Q: The target is POP5, a ribonuclease P/MRP protein subunit from Elapidae, possibly just one domain of it.

Target sequence: MVRFRNRYFLCEIISEDPRCRQFIEERIVHSAVKNAVARIHGDFGAACCSNAFSVKYLNAYTRVVLFCCRKDFYRLLWSSLPFITQLENRSQHCSCSFNTLHVGGKLSLTRVCILIGHRERVTRKRTKQISLWESDIIEQEEKNSKGHK

Starting antibody Fv, numbered sequentially along each chain: VH: DVQLQESGPSLVKPSQTLSLTCSVTGDSIDSGSWSWIRKFPGNRLEYMGYVDLIDYTYYNPSLKSRISITRDTSKNQYYLDLNSVTTEDTATYYCANLEKGYWGQGTLVTVSA VL: DIVLTQSPATLSVTPGNSVSLSCRASQSIGFDLHWYQQKSHESPRLLIKYATTLASGIPSRFSGSGSGTDFTLSINSVETEDFGMYFCQQSYSMPLTFGGGTKLEIK

Computed backbone of the complex, before any changes:
């Protein structure tokens, strides 16, 4: 009967672990957040979290996730996100971090798509640039090795 | 059981738009990412793109100026539009949800005068 | 684009024998490789996800191994229903790419 106002968190999952993508699913992500809230805010946070938020959107290709949280609990959620350091499934885990891209009371799907599209362009550009720099480093090391005797 | 079924014309003339429909039964397109893939003569597969549950799209850069992927959740269908086709676009077109392993049977589209 | 090279292109086998199919990536893709089976006039069927995880409903005679650049699909004691086309697919980066396939046929 009570209508709750919501807060939305758009996050990206950042990891260098080669197994990471298979851990990016709703149940695993939801558990990671719940565990972080419990660790940071104790039994109070754990009790509040069980019904306080949901995973509304998740795309494992882009590693973007969208949470919907009740307004009453969003500060507990927001303060806990920086402390997520892994995704866990059974006895396996993957090191990661959550980068919060946007927090708001209203969800604009068009703005979310624009933010995701821009981030994907920047990520591709950065990856290509890093590959070029790595090639230059290898070439310099080969020259130094030959020059050193 | 989940089924994906491609439908649309089997013959398209050069310079026209190729338009295909994927009808999904047994699952909702309001979940996950829904893809188009094509297989050329000679068995080479090319990933074309996807649309997800918030209408975020990815298009293969090789097709980005010609491709559009859209959906209609009320019909539980999603669509491929490929503009300005040539004979090089002759292929078998599949709809798929790769995360869940769902594929359609494929539909052969021939582009010729 | 990440190139996936499958070998051999065709593999002839007598039912009951075991086989291995190879997929090699042009760069490291971690564990982001998936194996499919496609028989004539049928939809592709997911066999292995993330290099090593057997998909739901797939017989245990199928297994996957490898990581990085070299991946193997193994079929222990091939059955007559296993003949058809097998291909790998990477999900490490966009665009997603597929191998050229291996045809498994009866000897």
């Amino acid at each position: 009967m009570v209508r709750f106002r919501n807060r939305y968190f758009l996050c990206e999952i950042i990891s260098e672990d080669p197994r990471c993508r298979q851990f990016i699913e709703e149940r695993i992500v939801h558990s990671a957040v719940k565990n972080a809230v419990a660790r940071i805010h104790g039994d109070f946070g754990a009790a509040c979290c069980s019904n306080a938020f949901s995973v509304k959107y998740l795309n494992a290709y882009t590693r973007v996730v969208l949470f919907c949280c009740r307004k009453d609990f969003y500060r507990l959620l927001w303060s806990s996100l920086p402390f997520i350091t892994q995704l866990e499934n059974r006895s396996q885990h993957c090191s990661c971090s959550f980068n919060t891209l946007h927090v708001g009371g209203k969800l604009s799907l068009t703005r979310v798509c624009i933010l995701i599209g821009h981030r994907e362009r920047v990520t591709r550009k950065r990856t290509k640039q890093i590959s070029l720099w790595e090639s230059d480093i290898i070439e310099q090391e080969e020259k130094n090795s030959k020059g050193h005797k | 059981d989940v089924q994906l079924q491609e439908s649309g014309p089997s013959l398209v003339k050069p310079s026209q738009t190729l338009s295909l429909t994927c009808s999904v039964t047994g699952d909702s397109i309001d979940s996950g990412s829904w893809s188009w893939i094509r297989k050329f003569p000679g068995n080479r597969l090319e990933y074309m793109g996807y649309v997800d549950l918030i209408d975020y799209t990815y298009y293969n850069p090789s097709l980005k100026s010609r491709i559009s992927i859209t959906r209609d959740t009320s019909k539980n269908q999603y669509y491929l539009d490929l503009n300005s086709v040539t004979t090089e676009d002759t292929a078998t077109y599949y709809c798929a949800n790769l995360e869940k392993g769902y594929w359609g049977q494929g539909t052969l589209v021939t582009v010729s005068a | 684009d990440i190139v996936l090279t499958q070998s051999p292109a065709t593999l002839s086998v007598t039912p009951g024998n075991s086989v291995s199919l190879s997929c090699r990536a042009s760069q490291s893709i971690g564990f982001d490789l998936h194996w499919y089976q496609q028989k004539s006039h049928e939809s592709p069927r997911l066999l292995i996800k993330y290099a090593t995880t057997l998909a739901s409903g797939i017989p245990s005679r199928f297994s996957g191994s490898g990581s990085g650049t070299d991946f193997t699909l193994s079929i222990n004691s091939v059955e007559t229903e296993d003949f058809g086309m097998y291909f790998c697919q990477q999900s490490y980066s966009m665009p997603l790419t597929f191998g050229g396939g291996t045809k498994l046929e009866i000897k």

A: Every structure and every mutation's effect described here comes from computational prediction, not measurement.

Q: With H: and L: marking the antibody's heavy and light chains, and target residues unprefixed, what is the verdict on the first step, H:L53P?

A: Predicted to be beneficial. In CDR-H2, the leucine packs against Y57 on a target strand, and so does the proline. Proline restricts the backbone and may shape the loop differently, but the contacts do not explain the gain. H:L53P is carried forward.

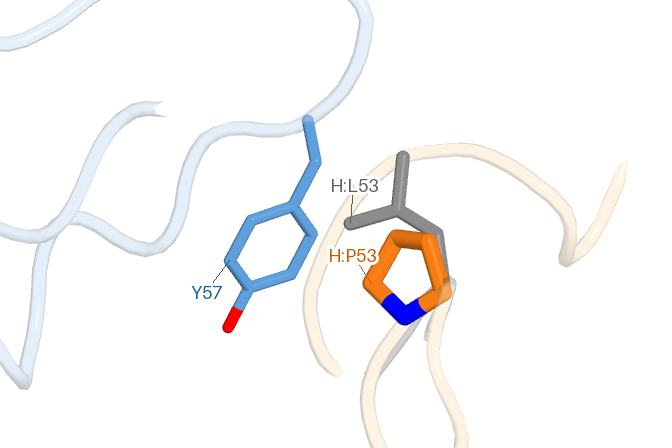
H:L53P beside Y57, with the old binder overlaid on the new pose, the old side chain gray, the new one orange and target residues blue. Here and below, any dashes link polar atoms that lie close in one sampled model; the description keeps to bonds found in a majority of the models.

Q: Is H:Y56F a favourable change for binding?

A: It is predicted to be neutral against the best design so far, so tyrosine stays. This CDR-H2 residue touches T62 and the helix residues C113 and I116. Phenylalanine keeps both helix contacts and trades T62 for G117, suggesting that the hydroxyl adds little.

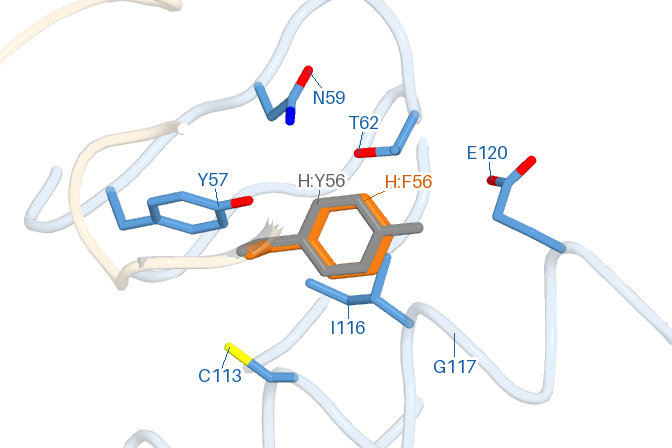
H:Y56F with T62, C113, I116 and G117.

Q: Does H:Y56S improve binding, or is it a liability?

A: Neither, in the prediction, and it is not adopted. The pose shifts, and serine touches H118 in place of T62, C113 and I116. H:Y50 also reaches H118, while H:I54 leaves L109, V112 and C113 for R111 and I114. These new contacts may make up for the missing ring.

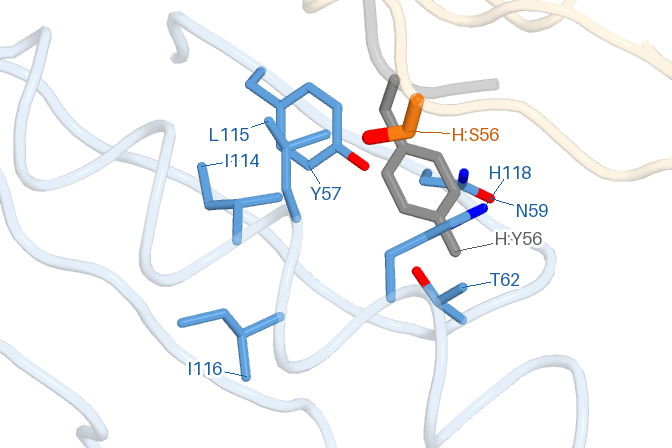
H:Y56S with T62, I116 and H118.

Q: L:F31W: keep or toss, binding-wise?

A: Toss; predicted binding worsens. Both rings lie against P18 and R19 from CDR-L1. The larger indole finds no new partner and may fit less comfortably, though the contacts show no clear cause.

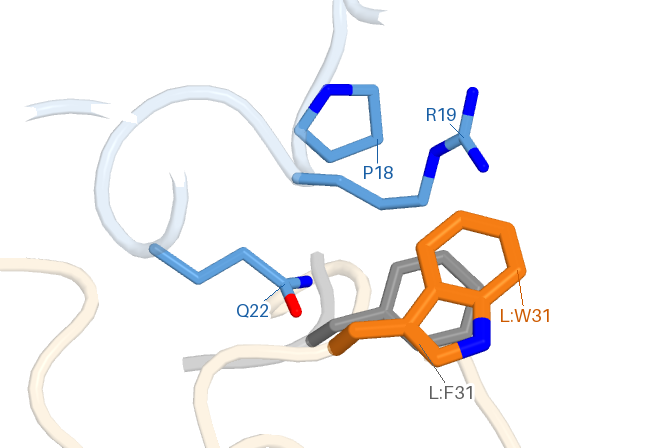
L:F31W with P18, R19 and Q22.

Q: Verdict on H:I54R?

A: Strongly detrimental, as modelled. This CDR-H2 isoleucine sits in a largely hydrophobic patch formed by Y57, L109, V112 and C113. Arginine keeps only Y57 and brings its positive charge close to R111. The pose shifts: H:P53 loses Y57, H:Y56 moves from C113 and I116 to Y57, and H:Y50 gains a hydrogen bond to H118. Lost nonpolar packing, compounded by repulsion, probably accounts for the drop.

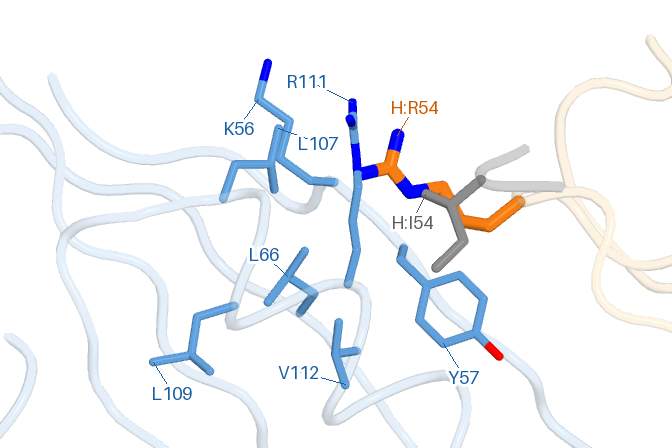
H:I54R with Y57, L109, R111 and V112.

Q: Could you say whether H:P53G is favourable?

A: Yes, it is predicted to be favourable. Proline rests against Y57, whereas glycine hardly reaches it, so that contact looks dispensable. Leucine, proline and glycine do successively better, perhaps because less bulk lets the loop settle more easily. H:G53 joins the best design so far.

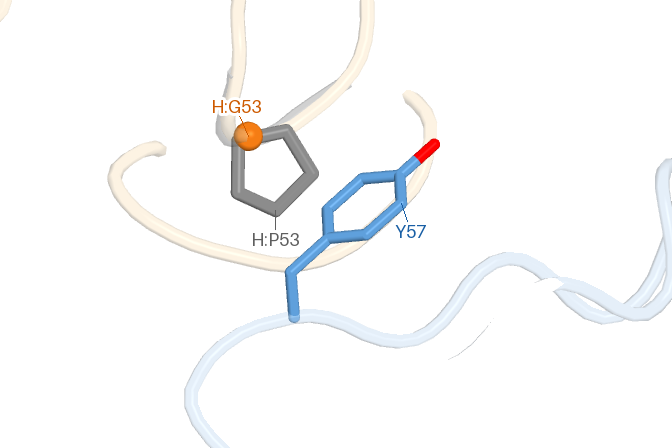
H:P53G beside Y57.

Q: Does L:Y50S help binding or hurt it?

A: It is a major liability in the prediction and is dropped. The CDR-L2 tyrosine lies against R21 and Q22 on a target helix, and with serine the complex cannot be placed reliably. A broad aromatic face suits those long side chains, and serine is presumably too small to replace it.

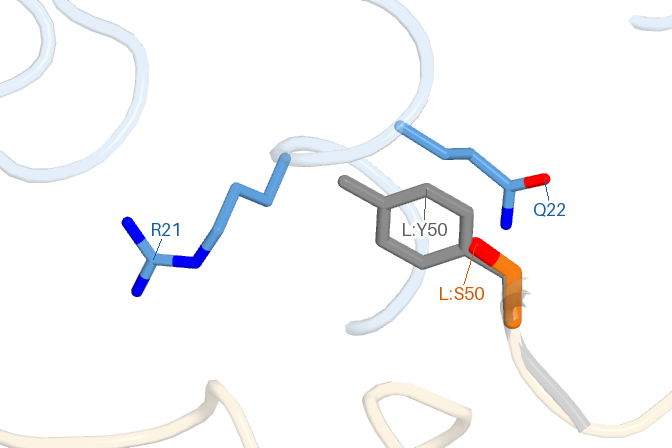
L:Y50S overlaid on the earlier pose, with R21 and Q22.

Q: Keep or toss L:G30W?

A: Toss; computed binding is far worse. The CDR-L1 glycine only grazes P18, and tryptophan leaves the binding arrangement uncertain. There may be no room for a large ring, or the loop may need glycine's backbone freedom.

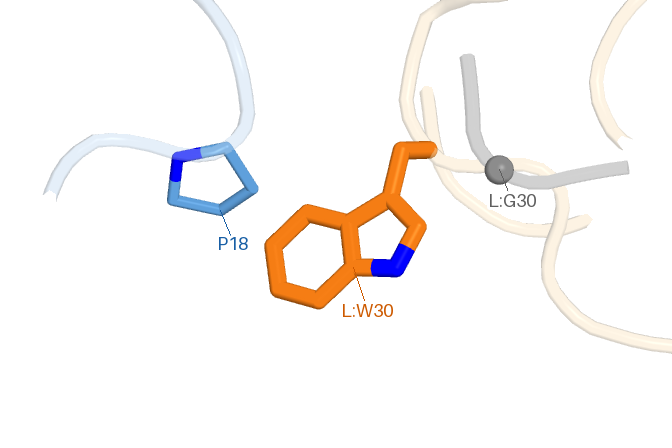
L:G30W near P18.

Q: What is the verdict on L:S91L?

A: Neutral, by prediction, so serine remains. This CDR-L3 position hydrogen-bonds to R21 through the backbone, and the bond persists with leucine. That probably explains why such a different side chain is tolerated.

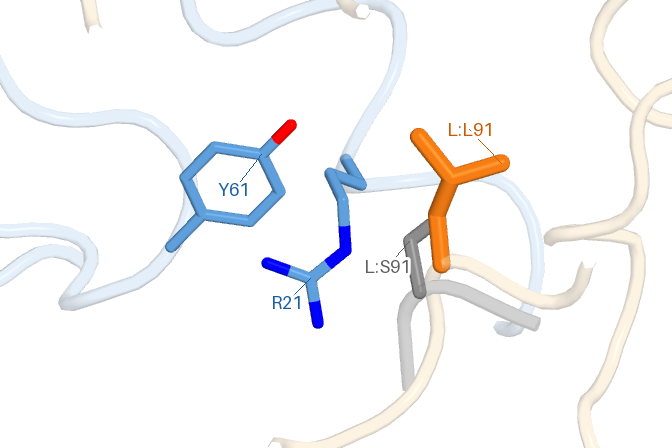
L:S91L with R21 and Y61.

Q: Is H:I54Y favourable for binding?

A: No, it is predicted to be unfavourable and is set aside. Tyrosine keeps Y57, adds L66, R111 and I114, and hydrogen-bonds to the backbone of K56. However, it gives up L109, V112 and C113, and in the shifted pose H:Y56 exchanges C113 and I116 for H118. The new contacts apparently do not repay the loss of isoleucine's fit against the helix.

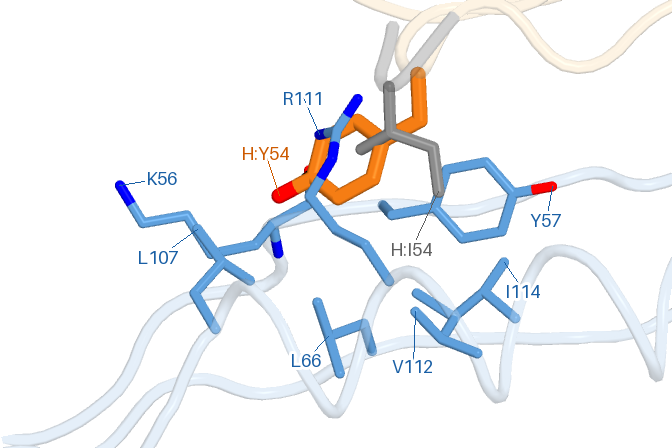
H:I54Y with K56, Y57, L66, R111 and I114.

Q: Is L:Y50R an improvement or a liability?

A: A severe predicted liability, so tyrosine stays. In place of the ring's contacts with R21 and Q22, there is no dependable pose to inspect. Arginine could repel R21, but uncharged serine also fares very badly, making the lost ring the likelier shared cause.

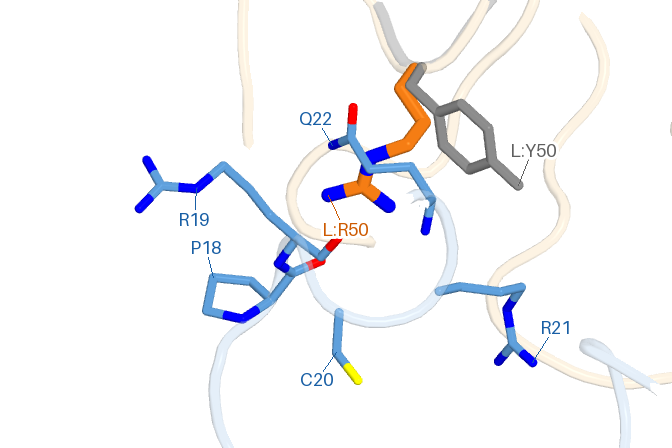
L:Y50R overlaid on the earlier pose, with R19, R21 and Q22.

Q: H:Y56L: keep or toss?

A: Toss; binding is expected to weaken. Of tyrosine's partners T62, C113 and I116, leucine retains only I116. Phenylalanine preserves more of the helix packing, and serine comes with a different pose and new contacts. Leucine may do worse because it loses coverage without such compensation.

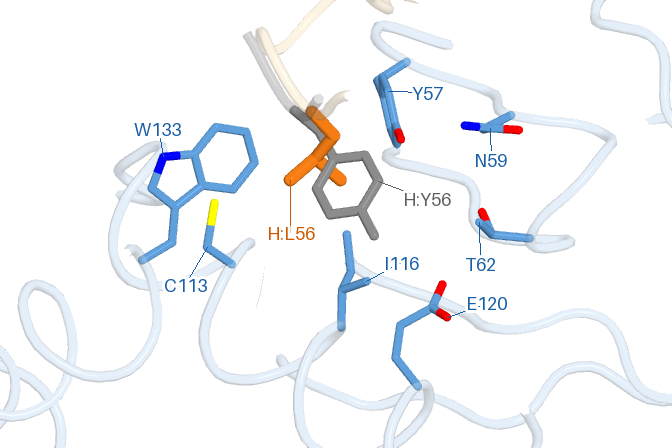
H:Y56L with T62, C113 and I116.

Q: Verdict on H:E99Q?

A: Beneficial, according to the prediction. In the best design so far, this CDR-H3 glutamate packs against Y61 in a target loop and hydrogen-bonds to it. Glutamine keeps the packing without the bond. A neutral amide may cost less to bury beside the ring than a charged carboxylate, though the contacts alone do not establish that. H:E99Q is carried forward.

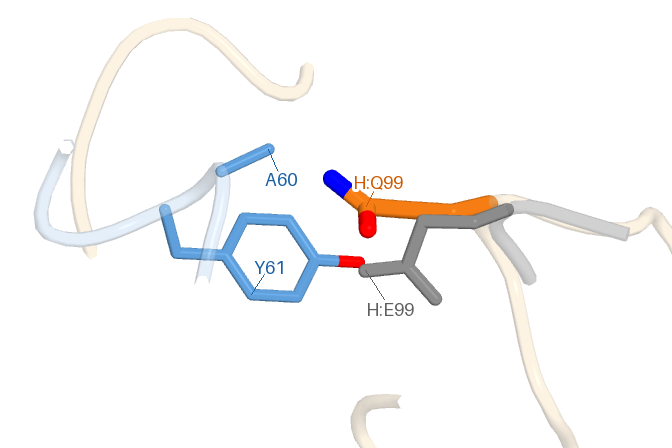
H:E99Q with A60 and Y61.

Q: Is H:Y50I a favourable change?

A: No, it is predicted to be very unfavourable and is discarded. This CDR-H2 tyrosine hydrogen-bonds to N59 and packs against Y61. Isoleucine does neither, merely brushing N59, and a new hydrogen bond from H:Y56 to E120 does not rescue it. The position seems to need tyrosine's reach, although this mutation cannot separate the ring's role from the hydroxyl's.

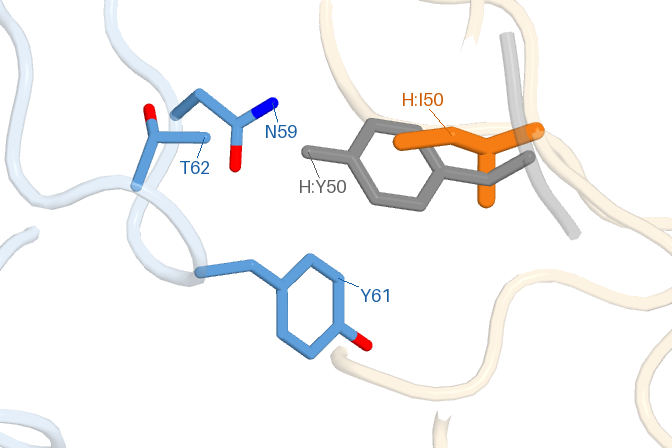
H:Y50I with N59, Y61 and T62.

Q: Does H:I54F improve binding, or is it a liability?

A: It is a predicted liability, so isoleucine stays. Phenylalanine touches Y57 and L66 but loses L109, V112 and C113, just as arginine and tyrosine do. Hydrophobicity alone therefore seems insufficient, and the compact, branched shape probably matters.

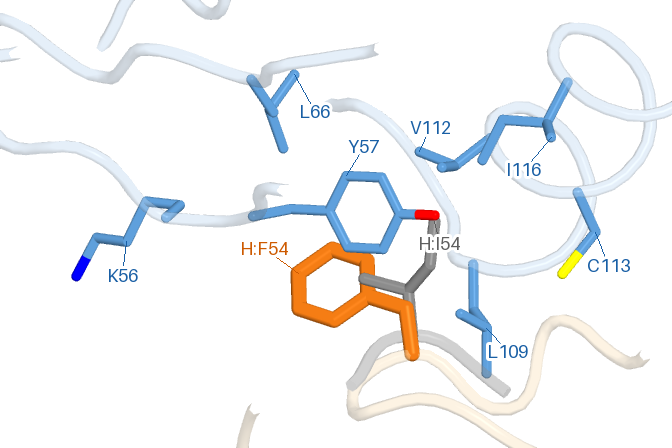
H:I54F with Y57, L66, L109, V112 and C113.

Q: Which design is best overall?

A: The one carrying H:L53G + H:E99Q, with glycine reached by way of proline. It is predicted to bind far better than the start, with a confidently modelled interface.

Final sequences: VH: DVQLQESGPSLVKPSQTLSLTCSVTGDSIDSGSWSWIRKFPGNRLEYMGYVDGIDYTYYNPSLKSRISITRDTSKNQYYLDLNSVTTEDTATYYCANLQKGYWGQGTLVTVSA VL: DIVLTQSPATLSVTPGNSVSLSCRASQSIGFDLHWYQQKSHESPRLLIKYATTLASGIPSRFSGSGSGTDFTLSINSVETEDFGMYFCQQSYSMPLTFGGGTKLEIK

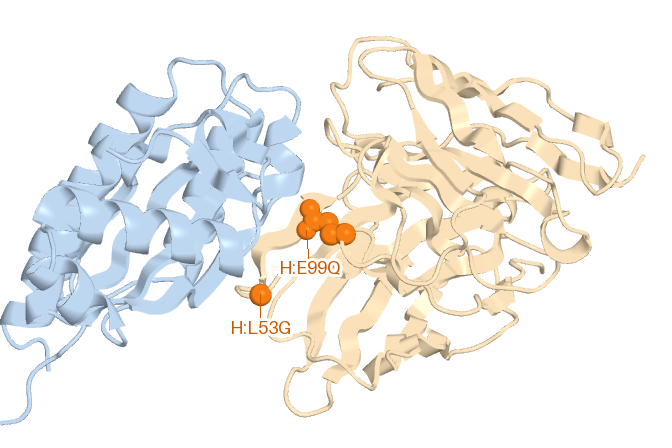
The final complex, with the target pale blue, the binder pale orange and the side chains that differ from the start as orange spheres.

Q: What does this target want from a binder?

A: At the strand and helix patch, the predictions favor compact, branched H:I54 against Y57, L109, V112 and C113, with glycine beside it at position 53. Tyrosine or phenylalanine at H:56 covers C113 and I116, though serine does about as well in another pose. H:D52, never varied, hydrogen-bonds to Y57 and N59.

Around Y61, they favor H:Y50, which also bonds to N59, and neutral H:Q99 over glutamate. H:S33, L:M94 and L:L96 complete that packing but are untested.

Around P18 to Q22, they favor L:Y50, L:F31 and L:G30. R21 also forms a salt bridge with the unvaried L:D32 and hydrogen bonds with the backbone at L:91 and L:92, and L:91 accepts serine or leucine.

The changes to avoid, on these predictions, are arginine or aromatic rings at H:54, leucine at H:56, tryptophan at L:30 or L:31, and removing the ring from either H:Y50 or L:Y50.